Antibody Fv mutations against a bacterial winged helix-turn-helix transcriptional regulator

Target sequence: MHNSTSITSRKSLTNISWLTTAFKALSDPTRLRILRLLAANKAEMCVCEFVDVHQVRQYTVSRALGLLEQAGLVLGQKEGRWVYYSLANQDDTVIASLYTLVTSISEADEVFLLDQERFQKRMALREDGRCIVGIQTRDLIER

Starting Fv sequence: VH: EVQLVESGGGLIQPGGSLRLSCAASGLTVSHNEMHWVRQAPGKGLEWVSVLYIAGETYYADSVKGRFTISRNNSKNTLYLQMNSLRAEDTAIYYCARFATWGLDSWGQGTLVTVSS VL: DIQMTQSPSSVSASVGDRVTITCRASQGIYNYLAWYQQKPGKAPQLLIYAADTLESGVPPRFSGSGSGTDFTLTITSLQPEDFASYYCQQTLDDDSDTFGGGTKVEIK

Structure prediction before any mutation:
């Protein structure tokens, strides 16, 4: 195996303790919806965009992203005044399997379909593919 | 325009039950964070309960175990089932929609009176 | 739960007066605070959100300030339609949205 991404050292990180941390991070509706949205769309998103998409309060989104990042499931990168969150460790086989799992889940009450619909509406507010406006919740939920 | 219309209030004896309804138009109940807030006569506002889009529910300590918030998506209606009613539950009950920063849409309220 | 302490409980004022209402949270809530106005016999209406942002249609004589634990609603030139009850609400917690006790603004 060629060692292009330090994958050998990460095999020690996929022990039972690490895996239980990842599952605990996903045992929450908001954190699950955030990770699924990122994985399904291969997206990078700001806090305000998650608020608009998921209709979850800003503090709750921020806390959820912090817990996902602490678990190694997402990564925030500052770009100007915005922090963009995306999937972490897409090269790690176990973590990639978790991303596949969350995109495979269906929900009877359509919450994932609503998230996807609002995601498309929110992405249309970008300029040159980047965030330029804050929370627009009312415009998105009145439609 | 958003319109929320509560109904189902009335006079009930202590220990009784009532179910309040909130019929919505101009918004979809299952797509919104929905709340119940009450106001005893001559008193302030008291938060009662919330139902989130993904189905989570929370209650004020004063009503936990006695009240249940729910919705019927096909009727676009929010409910508050109130059991084991007490005199201190006497209030006008409002349904309201929370839009990220605050309760920006309110119904007119329905009066519940718990008296022997 | 985050307790919200609002003061004063009532204030008597004249048209044109400056009125200040305060609200204190039992712990830091950043700027997650809303203010509501309630006229007699009516449902409350959202007045200010995020501590300092006026709801659409709210006159500029209303202002909000503060962050953390201490918040203020100010009416800079009281008008006849402003005689009402005012409530703060913390909007930080997703499992409880407690209100302050209210402030009744009355004509002097």
């Amino acid at each position: 195996m060629h060692n292009s991404t330090s994958i050998t050292s990460r095999k020690s990180l996929t022990n039972i303790s690490w895996l239980t941390t990842a599952f605990k991070a996903l045992s929450d509706p908001t954190r699950l919806r955030i990770l699924r949205l990122l994985a399904a769309n291969k997206a990078e998103m700001c806090v305000c965009e998650f608020v608009d998409v998921h209709q979850v309060r800003q503090y709750t989104v921020s806390r959820a992203l912090g817990l996902l990042e602490q678990a190694g499931l997402v990564l925030g990168q500052k770009e100007g005044r915005w922090v963009y969150y995306s999937l972490a460790n897409q090269d790690d086989t176990v973590i990639a399997s978790l991303y596949t799992l969350v995109t495979s889940i269906s929900e009877a009450d359509e919450v994932f379909l609503l998230d996807q619909e609002r995601f498309q509406k929110r992405m249309a507010l970008r300029e040159d593919g980047r965030c330029i406006v804050g929370i627009q919740t009312r415009d998105l939920i009145e439609r | 325009e958003v319109q929320l219309v509560e109904s189902g209030g009335g006079l009930i004896q202590p220990g009784g039950s009532l179910r309040l309804s909130c019929a919505a138009s101009g918004l979809t109940v299952s797509h919104n964070e929905m709340h119940w807030v009450r106001q005893a006569p001559g008193k302030g506002l008291e938060w009662v309960s919330v139902l989130y889009i993904a189905g989570e529910t929370y209650y004020a300590d004063s009503v936990k175990g006695r009240f249940t918030i729910s919705r019927n998506n096909s009727k676009n209606t929010l409910y508050l089932q109130m059991n084991s009613l007490r005199a201190e539950d006497t209030a006008i009950y409002y349904c309201a929609r929370f839009a990220t920063w605050g309760l920006d849409s309110w119904g007119q309220g329905t009066l519940v009176t718990v008296s022997s | 739960d985050i307790q919200m302490t609002q003061s004063p409980s009532s204030v008597s004022a004249s048209v044109g007066d400056r009125v200040t209402i305060t609200c204190r949270a039992s712990q830091g809530i950043y700027n997650y605070l809303a203010w509501y106005q309630q006229k007699p016999g009516k449902a409350p209406q959202l007045l200010i959100y995020a501590a300092d942002t006026l709801e659409s249609g709210v006159p500029p004589r209303f202002s909000g300030s503060g962050s953390g634990t201490d918040f203020t609603l100010t009416i800079t030139s009281l008008q006849p339609e402003d005689f009402a009850s005012y409530y703060c609400q913390q909007t930080l917690d997703d499992d409880s949205d407690t209100f302050g006790g209210g402030t009744k603004v009355e004509i002097k």

The site on the regulator centers on the stretch from Val51 to Arg63, together with Pro29, Leu114, Arg118 and the region from Ile135 to Glu142. All structures and binding outcomes here come from computer models, and none is measured. Numbering is sequential along each chain, so it may differ from standard antibody schemes. Each step mutates the reference, the best design up to that point.

The first step is heavy-chain R97H in CDR-H3, where the arginine lies against target Ile141 and forms a salt bridge with Glu142. In simulations, the variant is predicted to bind less favorably than the reference. Histidine makes no lasting contact, probably because it is shorter and mostly uncharged. Heavy-chain Asp104 gains a salt bridge to target Arg143, but heavy-chain Thr100 loses touch with target Ile135.

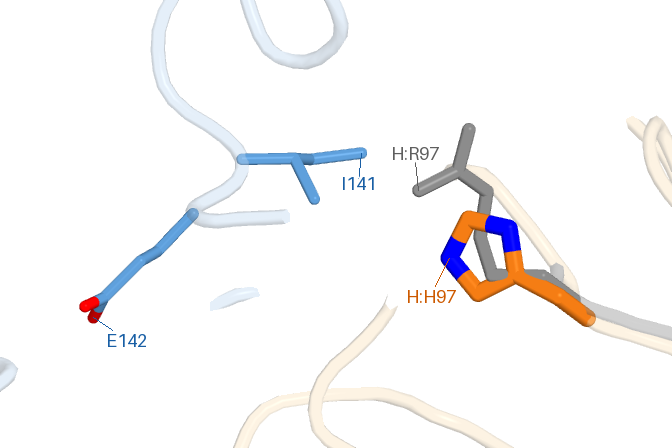
Heavy-chain R97H near target Ile141 and Glu142, with the old side chain gray, the new one orange and target residues blue. Only one of the repeated predictions is pictured each time, with dashes for its possible hydrogen bonds; the discussion ignores those that don't recur across predictions.

Heavy-chain F98D replaces the neighboring phenylalanine, which rests against target Arg57. Under this mutation, the interface is predicted to become much weaker. The model cannot place the antibody reliably. Aspartate could in principle pair with arginine, but Arg57 already has acidic partners and may need the flat face of a ring here.

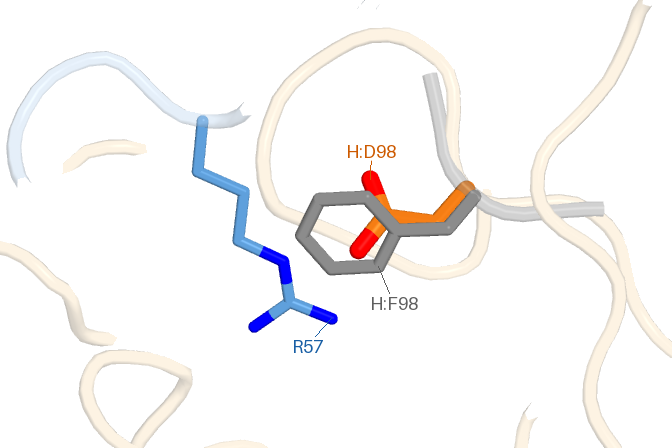
Heavy-chain F98D, overlaid on the reference pose, with target Arg57.

Light-chain L92Y/D93G alters CDR-L3, where the leucine touches target Tyr59 and the aspartate's backbone hydrogen-bonds to Arg57. The variant's predicted engagement fades sharply, and no trustworthy binding arrangement emerges. Added bulk at 92 or a more flexible backbone at 93 could disturb the loop, but the two effects cannot be separated.

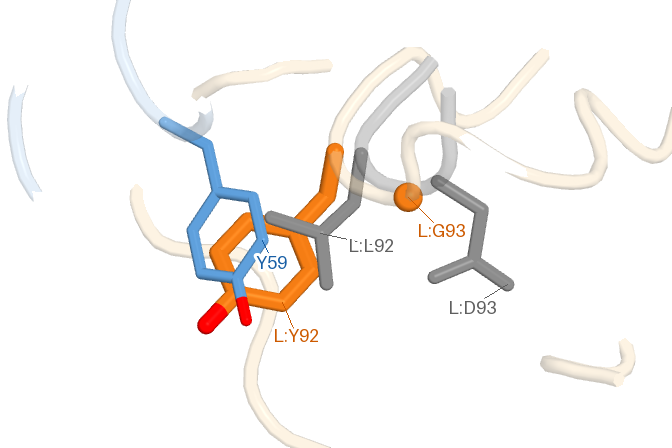
Light-chain L92Y/D93G with target Tyr59.

Heavy-chain R97S/F98R replaces both the arginine that reaches target Ile141 and Glu142 and the ring on Arg57. This form is expected to grip the target far less tightly. Its placement is uncertain. Serine is probably too short to reach Glu142, and the new arginine would bring like charge beside Arg57, so either could contribute.

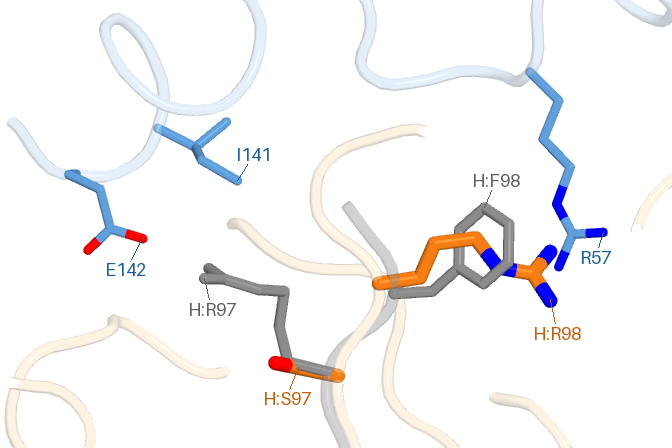
Heavy-chain R97S/F98R, overlaid on the reference pose, with target Arg57, Ile141 and Glu142.

Light-chain D93Y changes only the aspartate whose backbone bonds to target Arg57. Following this mutation, the modeled complex shows severely impaired binding and has no dependable geometry. A backbone hydrogen bond needs no particular side chain, so the likelier problem is that a large ring crowds or reshapes the loop.

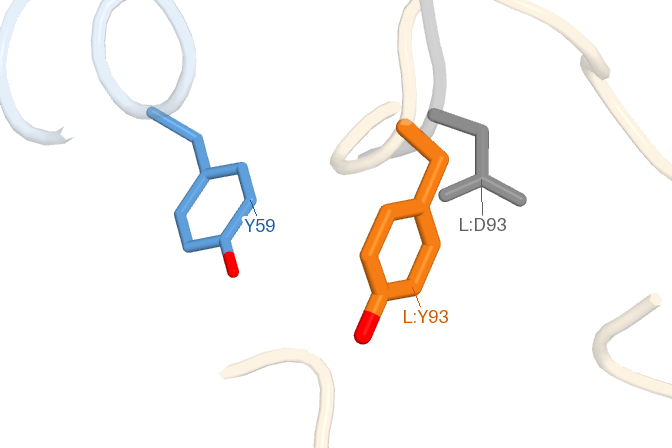
Light-chain D93Y with target Tyr59.

Heavy-chain F98I puts a branched aliphatic side chain in place of the ring on target Arg57. The predicted consequence for complex formation is a large loss, with the antibody's position unresolved. Hydrophobicity alone appears insufficient. Taken with the aspartate result, this suggests a need for an aromatic face, which can make a cation–π interaction with arginine.

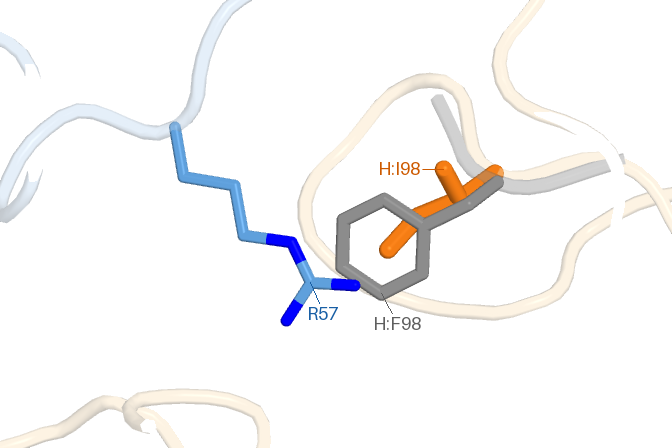
Heavy-chain F98I, overlaid on the reference pose, with target Arg57.

Heavy-chain A99S adds a hydroxyl to a CDR-H3 residue that only grazes target Arg138 and Ile141. In simulations, the variant is predicted to bind more favorably, and it becomes the reference. Serine lightly brushes target Thr137 and Arg138, while heavy-chain Thr100 gains contact with target Val51. Since the serine itself touches so little, the benefit may come from a small shift of the loop.

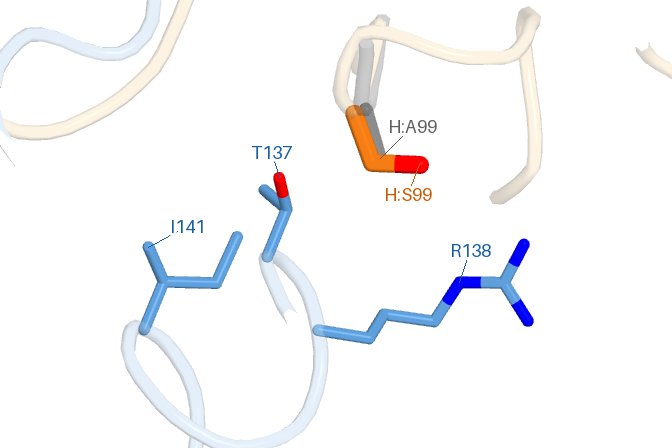
Heavy-chain A99S with target Thr137, Arg138 and Ile141.

Heavy-chain R97D reverses the charge of the residue paired with target Glu142. Under this mutation, the computed interface becomes much weaker, and no credible arrangement is found. An acid near Glu142 would plausibly be repelled, which fits a steeper loss than with histidine.

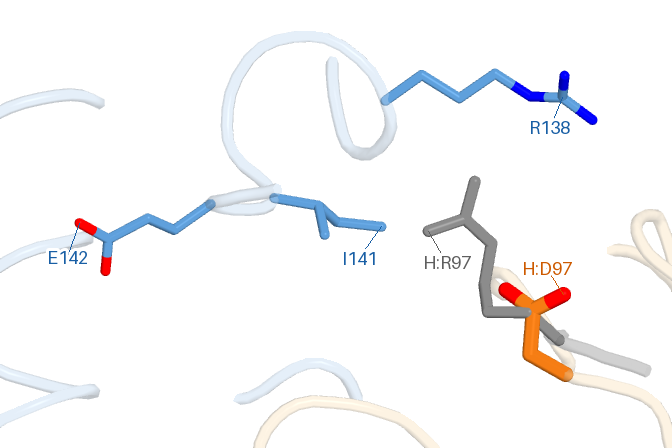
Heavy-chain R97D with target Arg138, Ile141 and Glu142.

The next step combines heavy-chain E33D in CDR-H1 with light-chain D97R in CDR-L3. Both original residues form salt bridges with target Arg57. Predicted engagement falls off steeply, and the model does not settle on a complex. Shortening one acid and making the other positive probably disrupts the acidic pocket around Arg57, though neither mutation is tested alone.

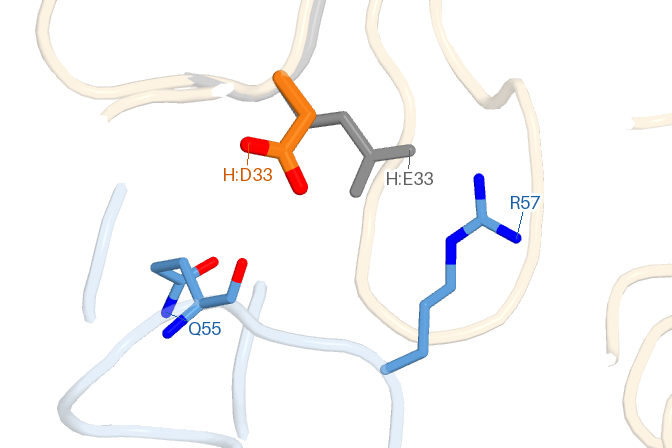
Heavy-chain E33D from the paired mutation, overlaid on the reference pose, with target Gln55 and Arg57.

Light-chain E55W replaces a CDR-L2 glutamate that forms a salt bridge with target Arg138. This form is predicted to grip the target less tightly. Tryptophan lies against Arg138, but the glutamate's salt bridge is gone, and so is the one from heavy-chain Asp104. Ring contact apparently cannot make up for charge pairing at this arginine.

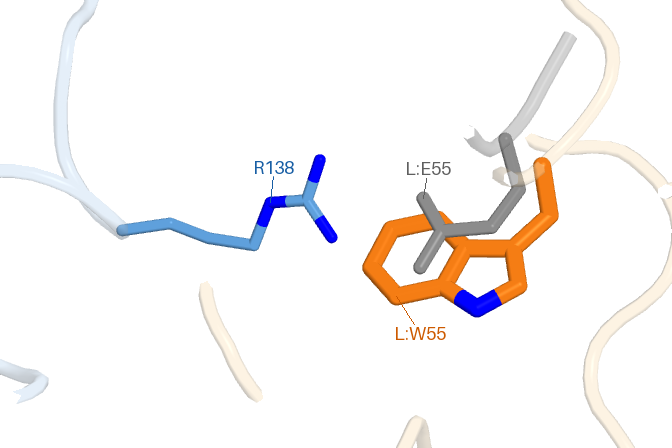
Light-chain E55W with target Arg138.

Heavy-chain E56Q/T100V changes a CDR-H2 glutamate resting on target Pro29 and a CDR-H3 threonine that touches target Val51 and Thr137, hydrogen-bonding to the latter. Following these mutations, the modeled complex shows improved binding, and both enter the reference. Glutamine keeps the Pro29 contact. Valine gives up the hydrogen bond but contacts target Gln55 as well as Val51 and Thr137. Better nonpolar packing or removal of an unpaired charge could explain the gain, and the credit cannot be divided.

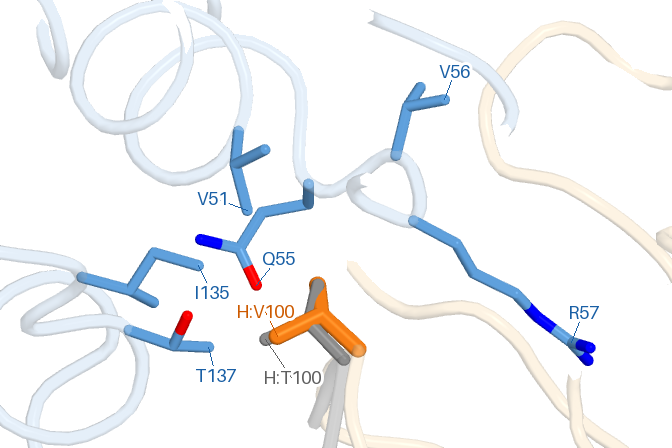
Heavy-chain T100V from the paired mutation, with target Val51, Gln55, Val56, Arg57, Ile135 and Thr137.

Heavy-chain Y52L replaces a CDR-H2 tyrosine that makes only glancing contact with target Arg57. The predicted consequence is a gain, and the variant becomes the reference. Leucine has no persistent target contact. However, light-chain Asp93 now touches target Tyr59, hydrogen-bonds to Thr60 and forms a salt bridge with Arg63. The smaller side chain may let the antibody seat differently, an indirect effect.

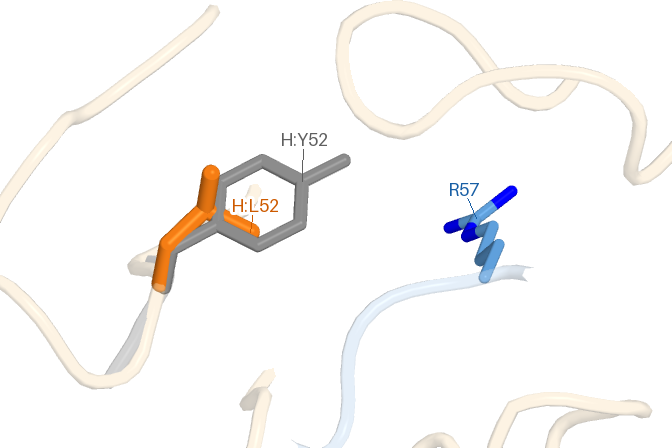
Heavy-chain Y52L with target Arg57.

Light-chain D93T replaces that aspartate, which also still bonds to target Arg57 through its backbone. In simulations, the variant is expected to bind about as favorably as the reference, which stays unchanged. Threonine keeps the backbone bond and the Tyr59 contact but loses the links to Thr60 and Arg63. Those links seem to add little, and modest size may matter more here than charge, although tyrosine was tried on an earlier reference.

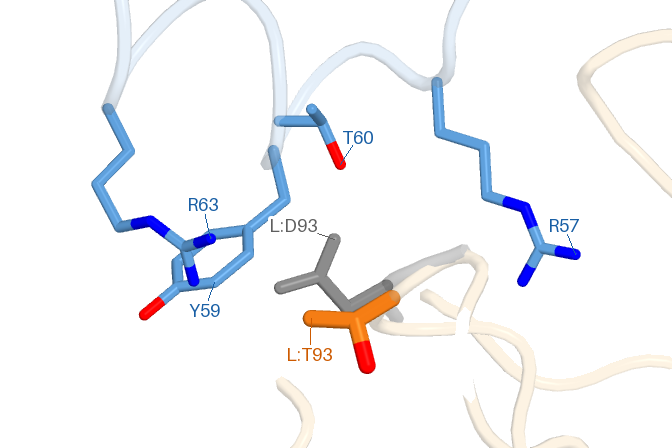
Light-chain D93T with target Arg57, Tyr59, Thr60 and Arg63.

Heavy-chain H31Y changes a CDR-H1 histidine that sits against target Leu114 and hydrogen-bonds to Arg118 through its backbone. Under this mutation, the predicted interface is about as strong as before, so histidine stays. Tyrosine preserves both interactions and also reaches target Glu110, with no evident benefit. Either ring appears to suit this position.

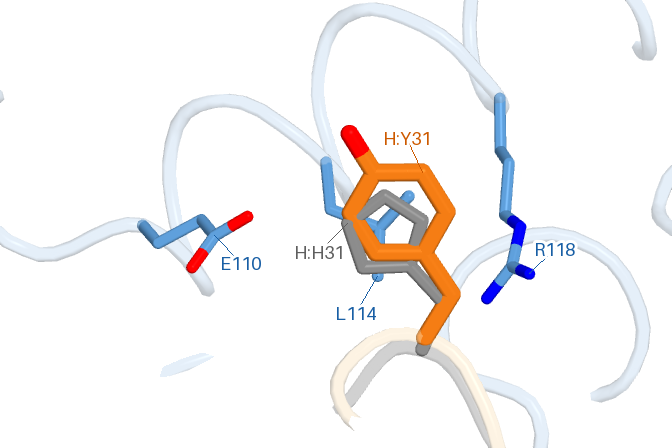
Heavy-chain H31Y with target Glu110, Leu114 and Arg118.

The best design carries heavy-chain Y52L/E56Q/A99S/T100V and the original light chain. It is predicted to bind far better than the starting Fv, and its interface is modeled with confidence.

Final Fv sequence: VH: EVQLVESGGGLIQPGGSLRLSCAASGLTVSHNEMHWVRQAPGKGLEWVSVLLIAGQTYYADSVKGRFTISRNNSKNTLYLQMNSLRAEDTAIYYCARFSVWGLDSWGQGTLVTVSS VL: DIQMTQSPSSVSASVGDRVTITCRASQGIYNYLAWYQQKPGKAPQLLIYAADTLESGVPPRFSGSGSGTDFTLTITSLQPEDFASYYCQQTLDDDSDTFGGGTKVEIK

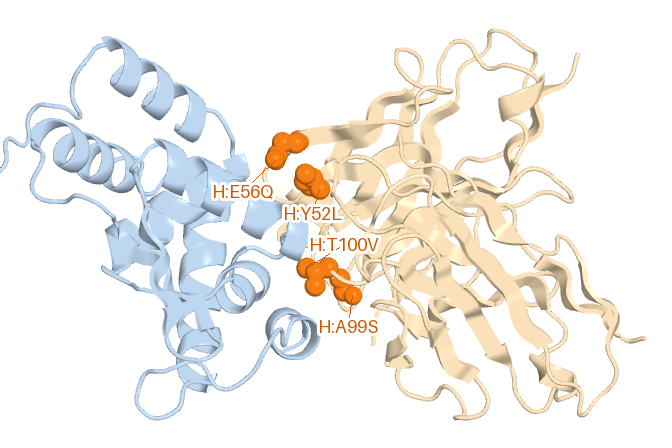
The final complex, with the target pale blue, the antibody pale orange and side chains that differ from the start as orange spheres.

The predictions favor a binder built around two target arginines. Arg57 is served by an aromatic ring at heavy-chain Phe98, acids at heavy-chain Glu33 and light-chain Asp97, and the CDR-L3 backbone. Arg138 prefers the acids at light-chain Glu55 and heavy-chain Asp104. Light-chain Tyr30, Tyr32 and Leu92 cover target Tyr59. Arginine is the best residue tried at heavy-chain 97, although its salt bridge to target Glu142 is absent from the final model.

In the heavy chain, the models also favor serine at 99, leucine over tyrosine at 52, and valine at 100 together with glutamine at 56. Light-chain 93 accepts aspartate or threonine, and heavy-chain 31 accepts histidine or tyrosine. The changes they disfavor are removing the ring at heavy-chain 98, placing an acid at heavy-chain 97, putting a bulky ring at light-chain 93, and disturbing the acids around either target arginine.